A nanobody against the helical surface of Avd

The site on Avd, a bacterial diversity-generating retroelement protein, poses a problem of mixed chemistry. Its helices display aromatic and aliphatic side chains beside acidic and basic ones, so a binder must cover nonpolar surface while compensating the charged groups that it deprives of water. Here the binder is a nanobody, and every structure and effect on binding comes from computation rather than experiment.

Target sequence: MVELSRMEVRADDVIQYGYIAVKQFPKSEKFVLATRITDTMWELAALISSAIDAQYNSDKIKLMKEADRELRKLRIMVRNSMKLGFLPFKKYEHWSKLNDELGRMIGAWMRQISNRKG

Starting nanobody: QVQLQESGGGTVQPGGSLKLSCSAAPEVIRRAPALGWFRQAPGQEREFVAGIITRIDLIYYADSVKGRFTISRDNAMNAVYLQMNSVKAEDTAVYYCAAIQITRSSRQTIAIIYWGQGTQVTVSS

Here is the predicted structure of the unmutated complex.
Amino acid sequence: MVELSRMEVRADDVIQYGYIAVKQFPKSEKFVLATRITDTMWELAALISSAIDAQYNSDKIKLMKEADRELRKLRIMVRNSMKLGFLPFKKYEHWSKLNDELGRMIGAWMRQISNRKG
Amino acid sequence: QVQLQESGGGTVQPGGSLKLSCSAAPEVIRRAPALGWFRQAPGQEREFVAGIITRIDLIYYADSVKGRFTISRDNAMNAVYLQMNSVKAEDTAVYYCAAIQITRSSRQTIAIIYWGQGTQVTVSS
């Protein structure tokens, strides 16, 4: 079972590590990609926070589906950062692990809410 | 219909200082995920000079200007600035303000760059 407080902590871990990673991007070509990544991470965090605060399970599931889509976009940008040489493989690997853990928590939480009775 | 407007360009001696300003409709500057300055010298490609990722105030500089130029913004004035100090002949260029907007869909997050008209900076004796 996924605890909601742990999901918020994992989202913060993704964001905090993302700030470290983005600071290391090569300067002249990284500005646009860093902007896209930062924007996506903030949207992801806002969606998770809104889903936790939502009153009805249908709203929680809708917001978590949106969060999952933003996380998918983030995974693509993180991989492209590594492919373009902006991000060392070791940092890419750690960031990917955080993203994957968050993704599993989002999925598990949605299943929890959807599974009303066995 | 949103326009970025640069000002402050002109002629300056080597070693001197100049401050560029960029203003726009409030929605562009206030809402932009990133703001920046680029430049283009004759016969060269447009190159990045300095930028701010506004949500976290993360500032980037090109190596060629680091320590000499400072980017800043003023949300109340809806303006972004480039303070140019210790200017060199190599800094001669048309300077462009840029605002990055994000278009978000379920499948993609795409950046669109809005450009100003440019302001000429000439460093000469």

Residues are numbered sequentially along each chain, without an antibody numbering scheme. All mutations are in the nanobody, and each design is compared with its parent, the best design so far.

The mutation p.Arg104Asn, in CDR3, leaves predicted affinity about the same and is not kept. Arginine forms salt bridges with target Asp39 and Glu70 but lies near the like charge of target Lys73. Asparagine gives up the bridges and hydrogen-bonds to that lysine, so the loss and gain may cancel.

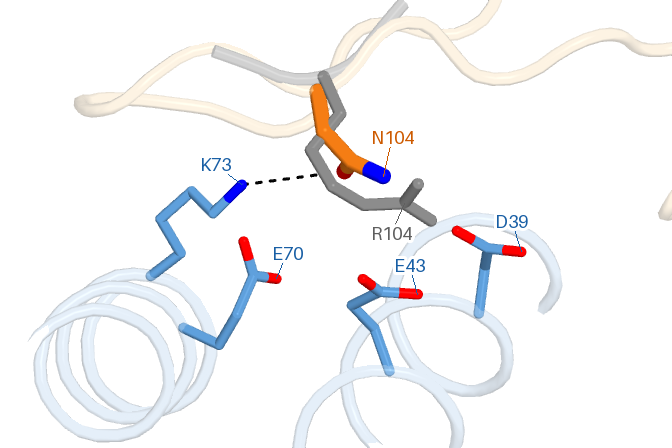
The p.Arg104Asn site, with the old side chain gray, the new one orange, and target Asp39, Glu43, Glu70 and Lys73 blue. In every panel, a dashed line is a polar contact in that particular model; the description keeps to bonds found in a majority of the models.

In the same loop, p.Thr109Asn is expected to enhance affinity. Asparagine preserves threonine's hydrogen bonds to target Arg36 and Lys73 and adds others to Thr40 and Glu70. Its amide, both donor and acceptor, probably reaches further into this polar cluster. This design becomes the parent.

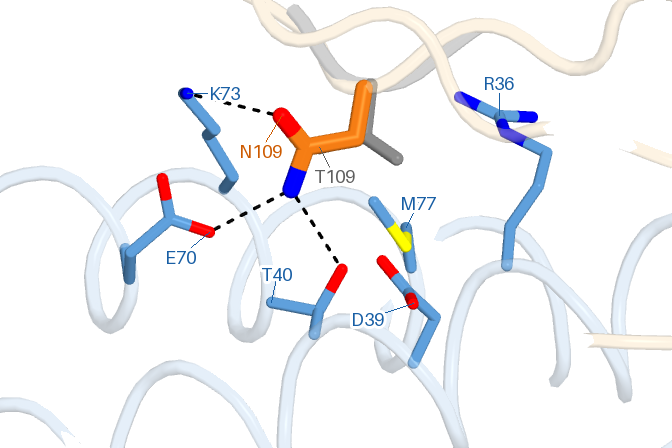
The p.Thr109Asn site with target Arg36, Thr40, Glu70 and Lys73.

With p.Ile53Gln in CDR2, the nanobody is a far poorer predicted binder. Isoleucine rests against target Phe31, Ala34, Thr35 and Thr38, where a polar amide may be costly to bury. The variant cannot be placed reliably on Avd and is dropped.

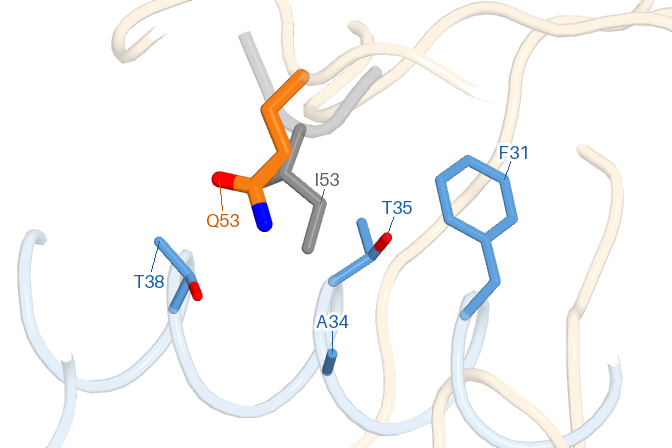
The mutation p.Ile53Gln overlaid on the parent's pose, with target Phe31, Ala34, Thr35 and Thr38.

Also in CDR2, p.Leu58Ile is computed to be strongly unfavorable, and the parent stands. Leucine contacts target Val22 and Lys23. Branching nearer the backbone might disturb this loop, but without a dependable model of the variant the cause remains open.

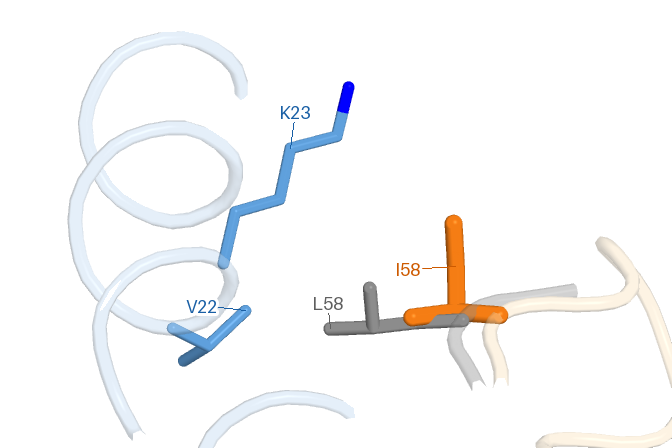
The mutation p.Leu58Ile on the parent's pose, beside target Val22 and Lys23.

Pairing p.Arg55Gln with p.Leu58Ile makes little difference to predicted binding, and neither is retained. Glutamine loses arginine's salt bridge to target Asp39 and only grazes Trp42, while binder Ile58 keeps contact with target Lys23. Binder Ile56 gains packing against target Thr38 and Trp42, which may compensate. The effect of Ile58 evidently depends on its neighbors.

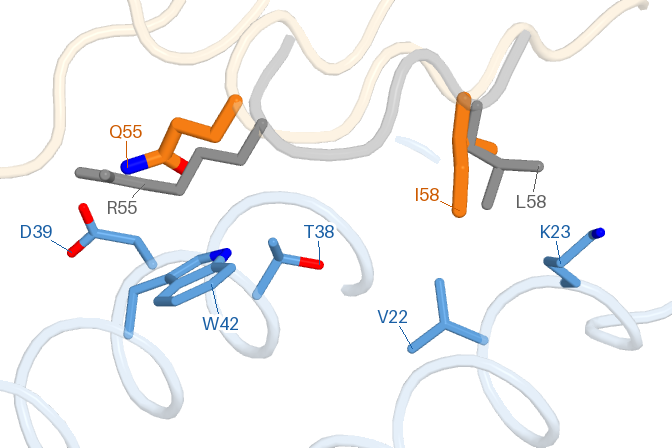
The p.Arg55Gln and p.Leu58Ile sites with target Val22, Lys23, Thr38, Asp39 and Trp42.

The CDR2 mutation p.Tyr60Lys is expected to reduce affinity sharply and is discarded. Tyrosine lies against target Phe25, Phe31 and Ala34 and hydrogen-bonds to the backbone of Val22. A flexible cation presumably cannot replace the ring, although the variant's placement is uncertain.

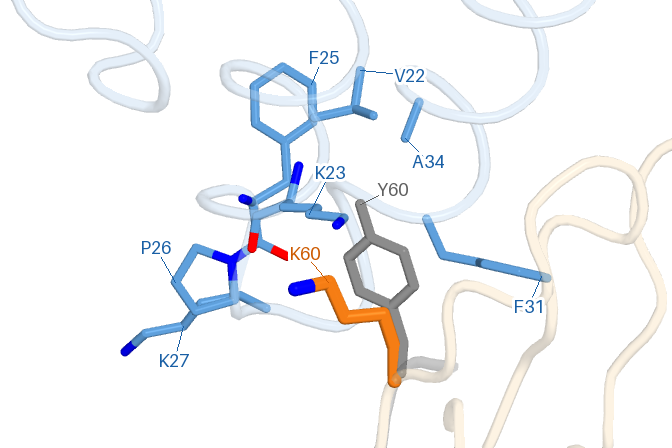
The mutation p.Tyr60Lys on the parent's pose, with target Val22, Phe25, Phe31 and Ala34.

Introducing p.Gly51Leu into CDR2 gives a much poorer predicted binder, with no trustworthy bound arrangement. Glycine just brushes target Phe31, and there may be no room for a bulky side chain. The parent is unchanged.

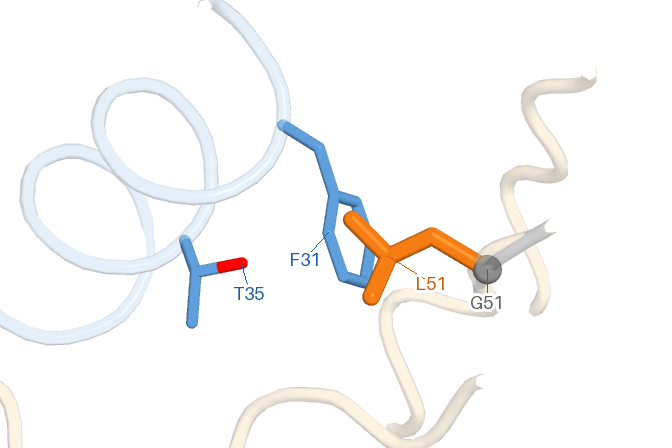
The mutation p.Gly51Leu on the parent's pose, near target Phe31 and Thr35.

At the same position, p.Gly51Pro is computed to be highly unfavorable, again without a reliable complex. Proline adds bulk and restricts the backbone. Together, the two replacements suggest that glycine's small size or conformational freedom matters, and it stays.

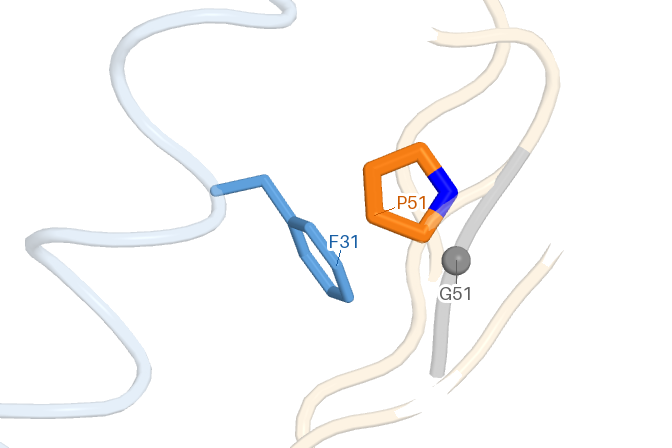
The mutation p.Gly51Pro on the parent's pose, near target Phe31.

A design combining p.Ala34Arg in CDR1 with p.Ile56Arg in CDR2 is a far poorer predicted binder and is set aside. Binder Ala34 fits against target Phe31 and Thr35, and binder Ile56 against target Tyr19. Long, charged side chains plausibly disrupt this packing, but no convincing pose emerges and neither mutation can be blamed alone.

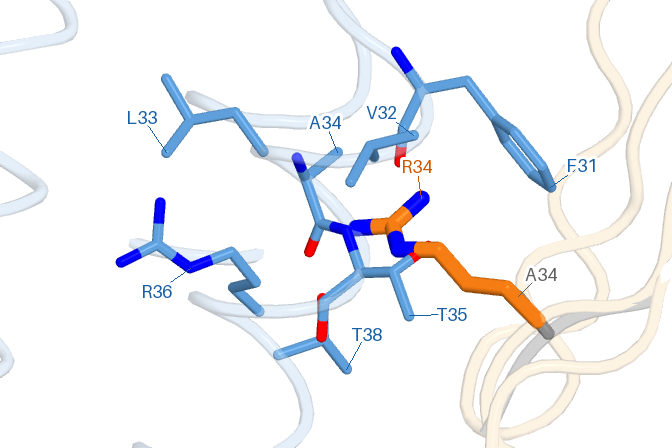
The mutation p.Ala34Arg on the parent's pose, with target Phe31 and Thr35.

Together, p.Pro33Arg, p.Leu58Asp and p.Ile100Val, one in each CDR, are expected to enhance affinity. Where proline scarcely reached Avd, arginine forms a salt bridge with target Asp39. Aspartate trades leucine's packing for a salt bridge with target Lys30, and valine maintains contact with target Phe31. That ring gains binder Phe38 as a partner while losing binder Phe48 and Ile53, and binder Tyr60 loses its bond to target Val22. Charge pairing may explain the gain, though no mutation is isolated. All three are carried forward.

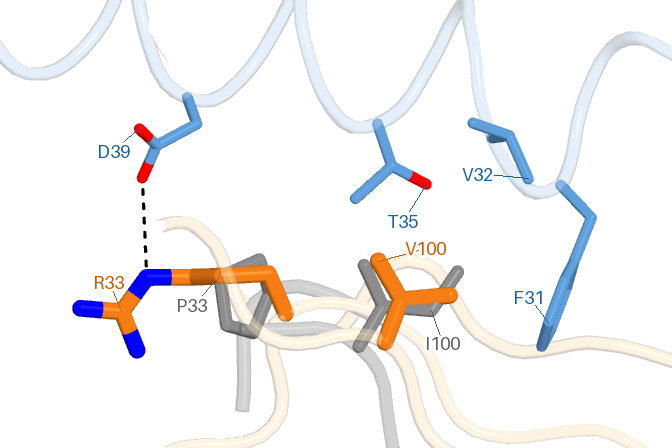
The p.Pro33Arg and p.Ile100Val sites with target Phe31, Val32, Thr35 and Asp39.

The adjacent CDR2 mutations p.Thr54Val and p.Arg55Leu yield a better predicted binder, which becomes the parent. Position 54 makes no persistent contact before or after. Leucine gives up the salt bridge to target Asp39 but lies against Thr38, Asp39 and Trp42. With binder Arg33 already pairing with that aspartate, another cation may be dispensable, but the credit belongs to the pair of mutations.

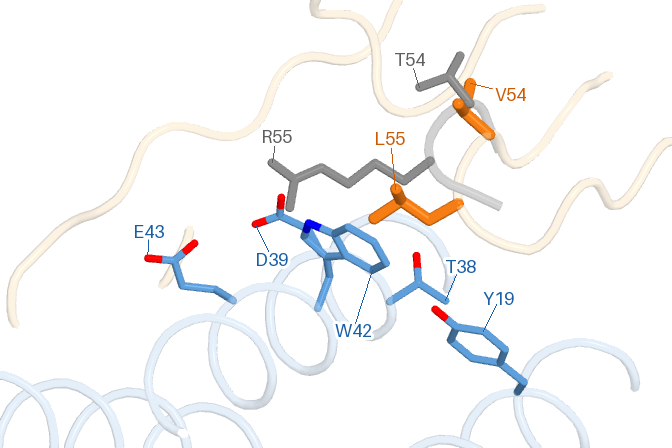
The p.Thr54Val and p.Arg55Leu sites with target Thr38, Asp39 and Trp42.

Combining p.Leu55Arg with the CDR3 mutations p.Thr103Arg and p.Arg107Thr is computed to be roughly neutral, so the parent stands. Binder Arg55 regains its bridge to target Asp39, while binder Arg33 and Ile102 lose contact with target Thr35, perhaps an even exchange. Positions 103 and 107 have little or no contact in either form.

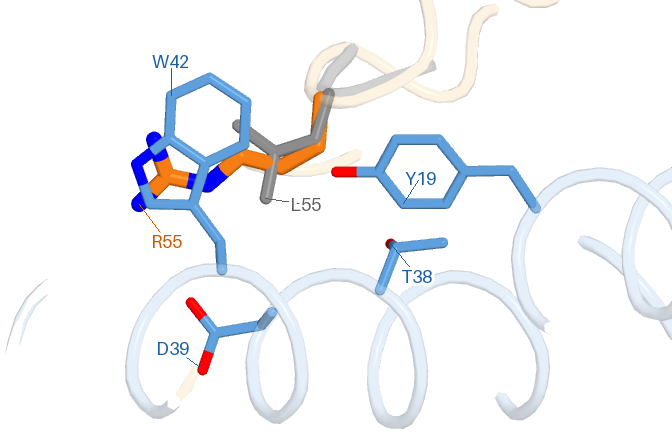
The p.Leu55Arg site with target Thr38, Asp39 and Trp42.

The set p.Leu35Phe, p.Leu55Lys and p.Asn109Gln is expected to reduce affinity greatly and is not adopted. Position 35, in CDR1, still only skims target Phe31. Lysine keeps contact with target Trp42 but loses Thr38 and Asp39. Glutamine bonds to target Arg36 and Thr40 but no longer to Glu70 or Lys73. Its extra methylene may misplace the amide, although the other mutations could contribute.

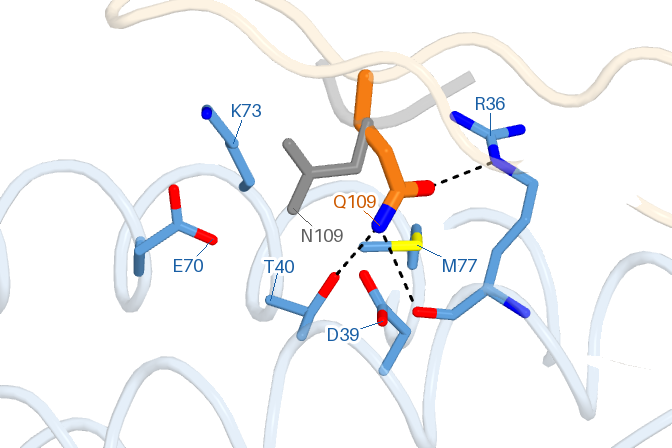
The p.Asn109Gln site with target Arg36, Thr40, Glu70 and Lys73.

On its own, p.Arg104Val makes a much poorer predicted binder and is rejected. In this parent, arginine bridges to target Asp39, Glu43 and Glu70, whereas valine merely grazes target Lys73. Binder Asn109 also loses its bond to target Glu70. Since asparagine was tolerated at 104 in the starting design, the position may need polar bonding more than charge itself.

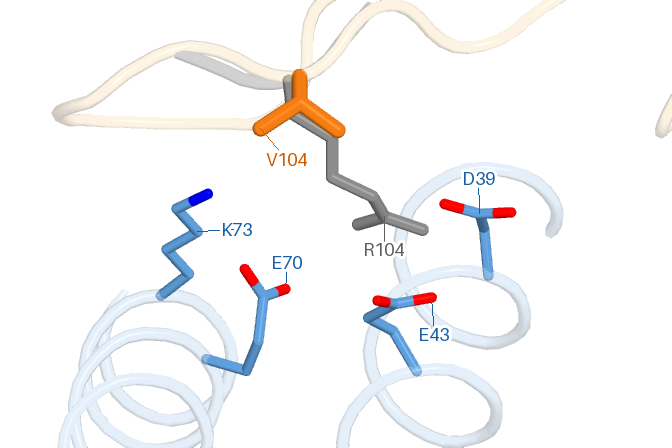
The p.Arg104Val site with target Asp39, Glu43, Glu70 and Lys73.

The combination of p.Ala34Trp and p.Ile56Phe is computed to be very unfavorable and is not kept. The alanine meets target Phe31 and Thr35, and the isoleucine now meets target Tyr19, Lys23 and Thr38. Either aromatic ring could overcrowd its site, but there is no reliable model to distinguish them.

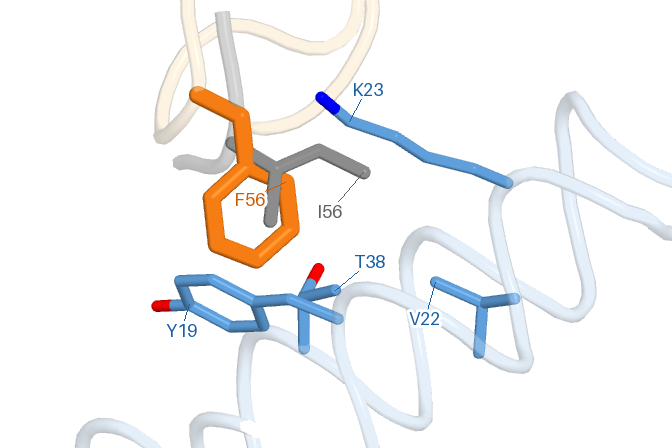
The mutation p.Ile56Phe on the parent's pose, with target Tyr19, Val22, Lys23 and Thr38.

The best design overall carries p.Pro33Arg, p.Thr54Val, p.Arg55Leu, p.Leu58Asp, p.Ile100Val and p.Thr109Asn. It is a far better predicted binder than the starting nanobody, and its interface is modelled with confidence.

Final sequence: QVQLQESGGGTVQPGGSLKLSCSAAPEVIRRARALGWFRQAPGQEREFVAGIIVLIDDIYYADSVKGRFTISRDNAMNAVYLQMNSVKAEDTAVYYCAAVQITRSSRQNIAIIYWGQGTQVTVSS

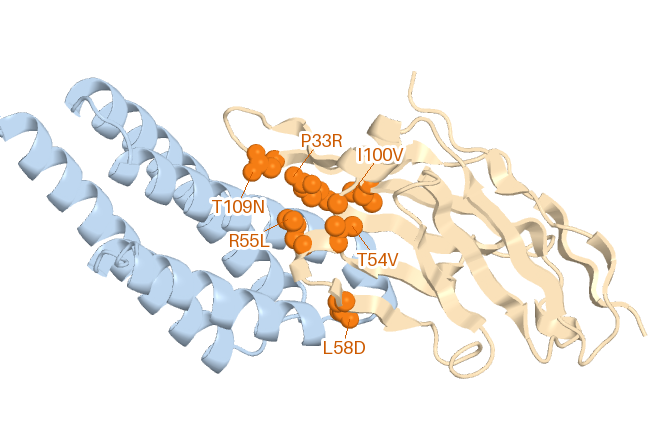
The final complex, with Avd pale blue, the nanobody pale orange, and side chains that differ from the start as orange spheres.

The predictions favor compact nonpolar side chains around target Phe31, Thr35 and Thr38, supplied by binder Ala34, Ile56, Val100 and Ile102, with rings at binder positions 38 and 60. Binder Leu55 suits the surface by target Trp42, although a design with arginine there fares similarly. At the charged patches they favor complementary partners: binder Arg33 for target Asp39, binder Asp58 for target Lys30, and binder Arg104 for target Asp39, Glu43 and Glu70. The one gain traced to a single residue is binder Asn109, whose short amide links target Thr40, Glu70 and Lys73. In the binder, the predictions argue against replacing Gly51, and against glutamine at 53, lysine at 60 or valine at 104. They also disfavor large residues introduced together at 34 and 56.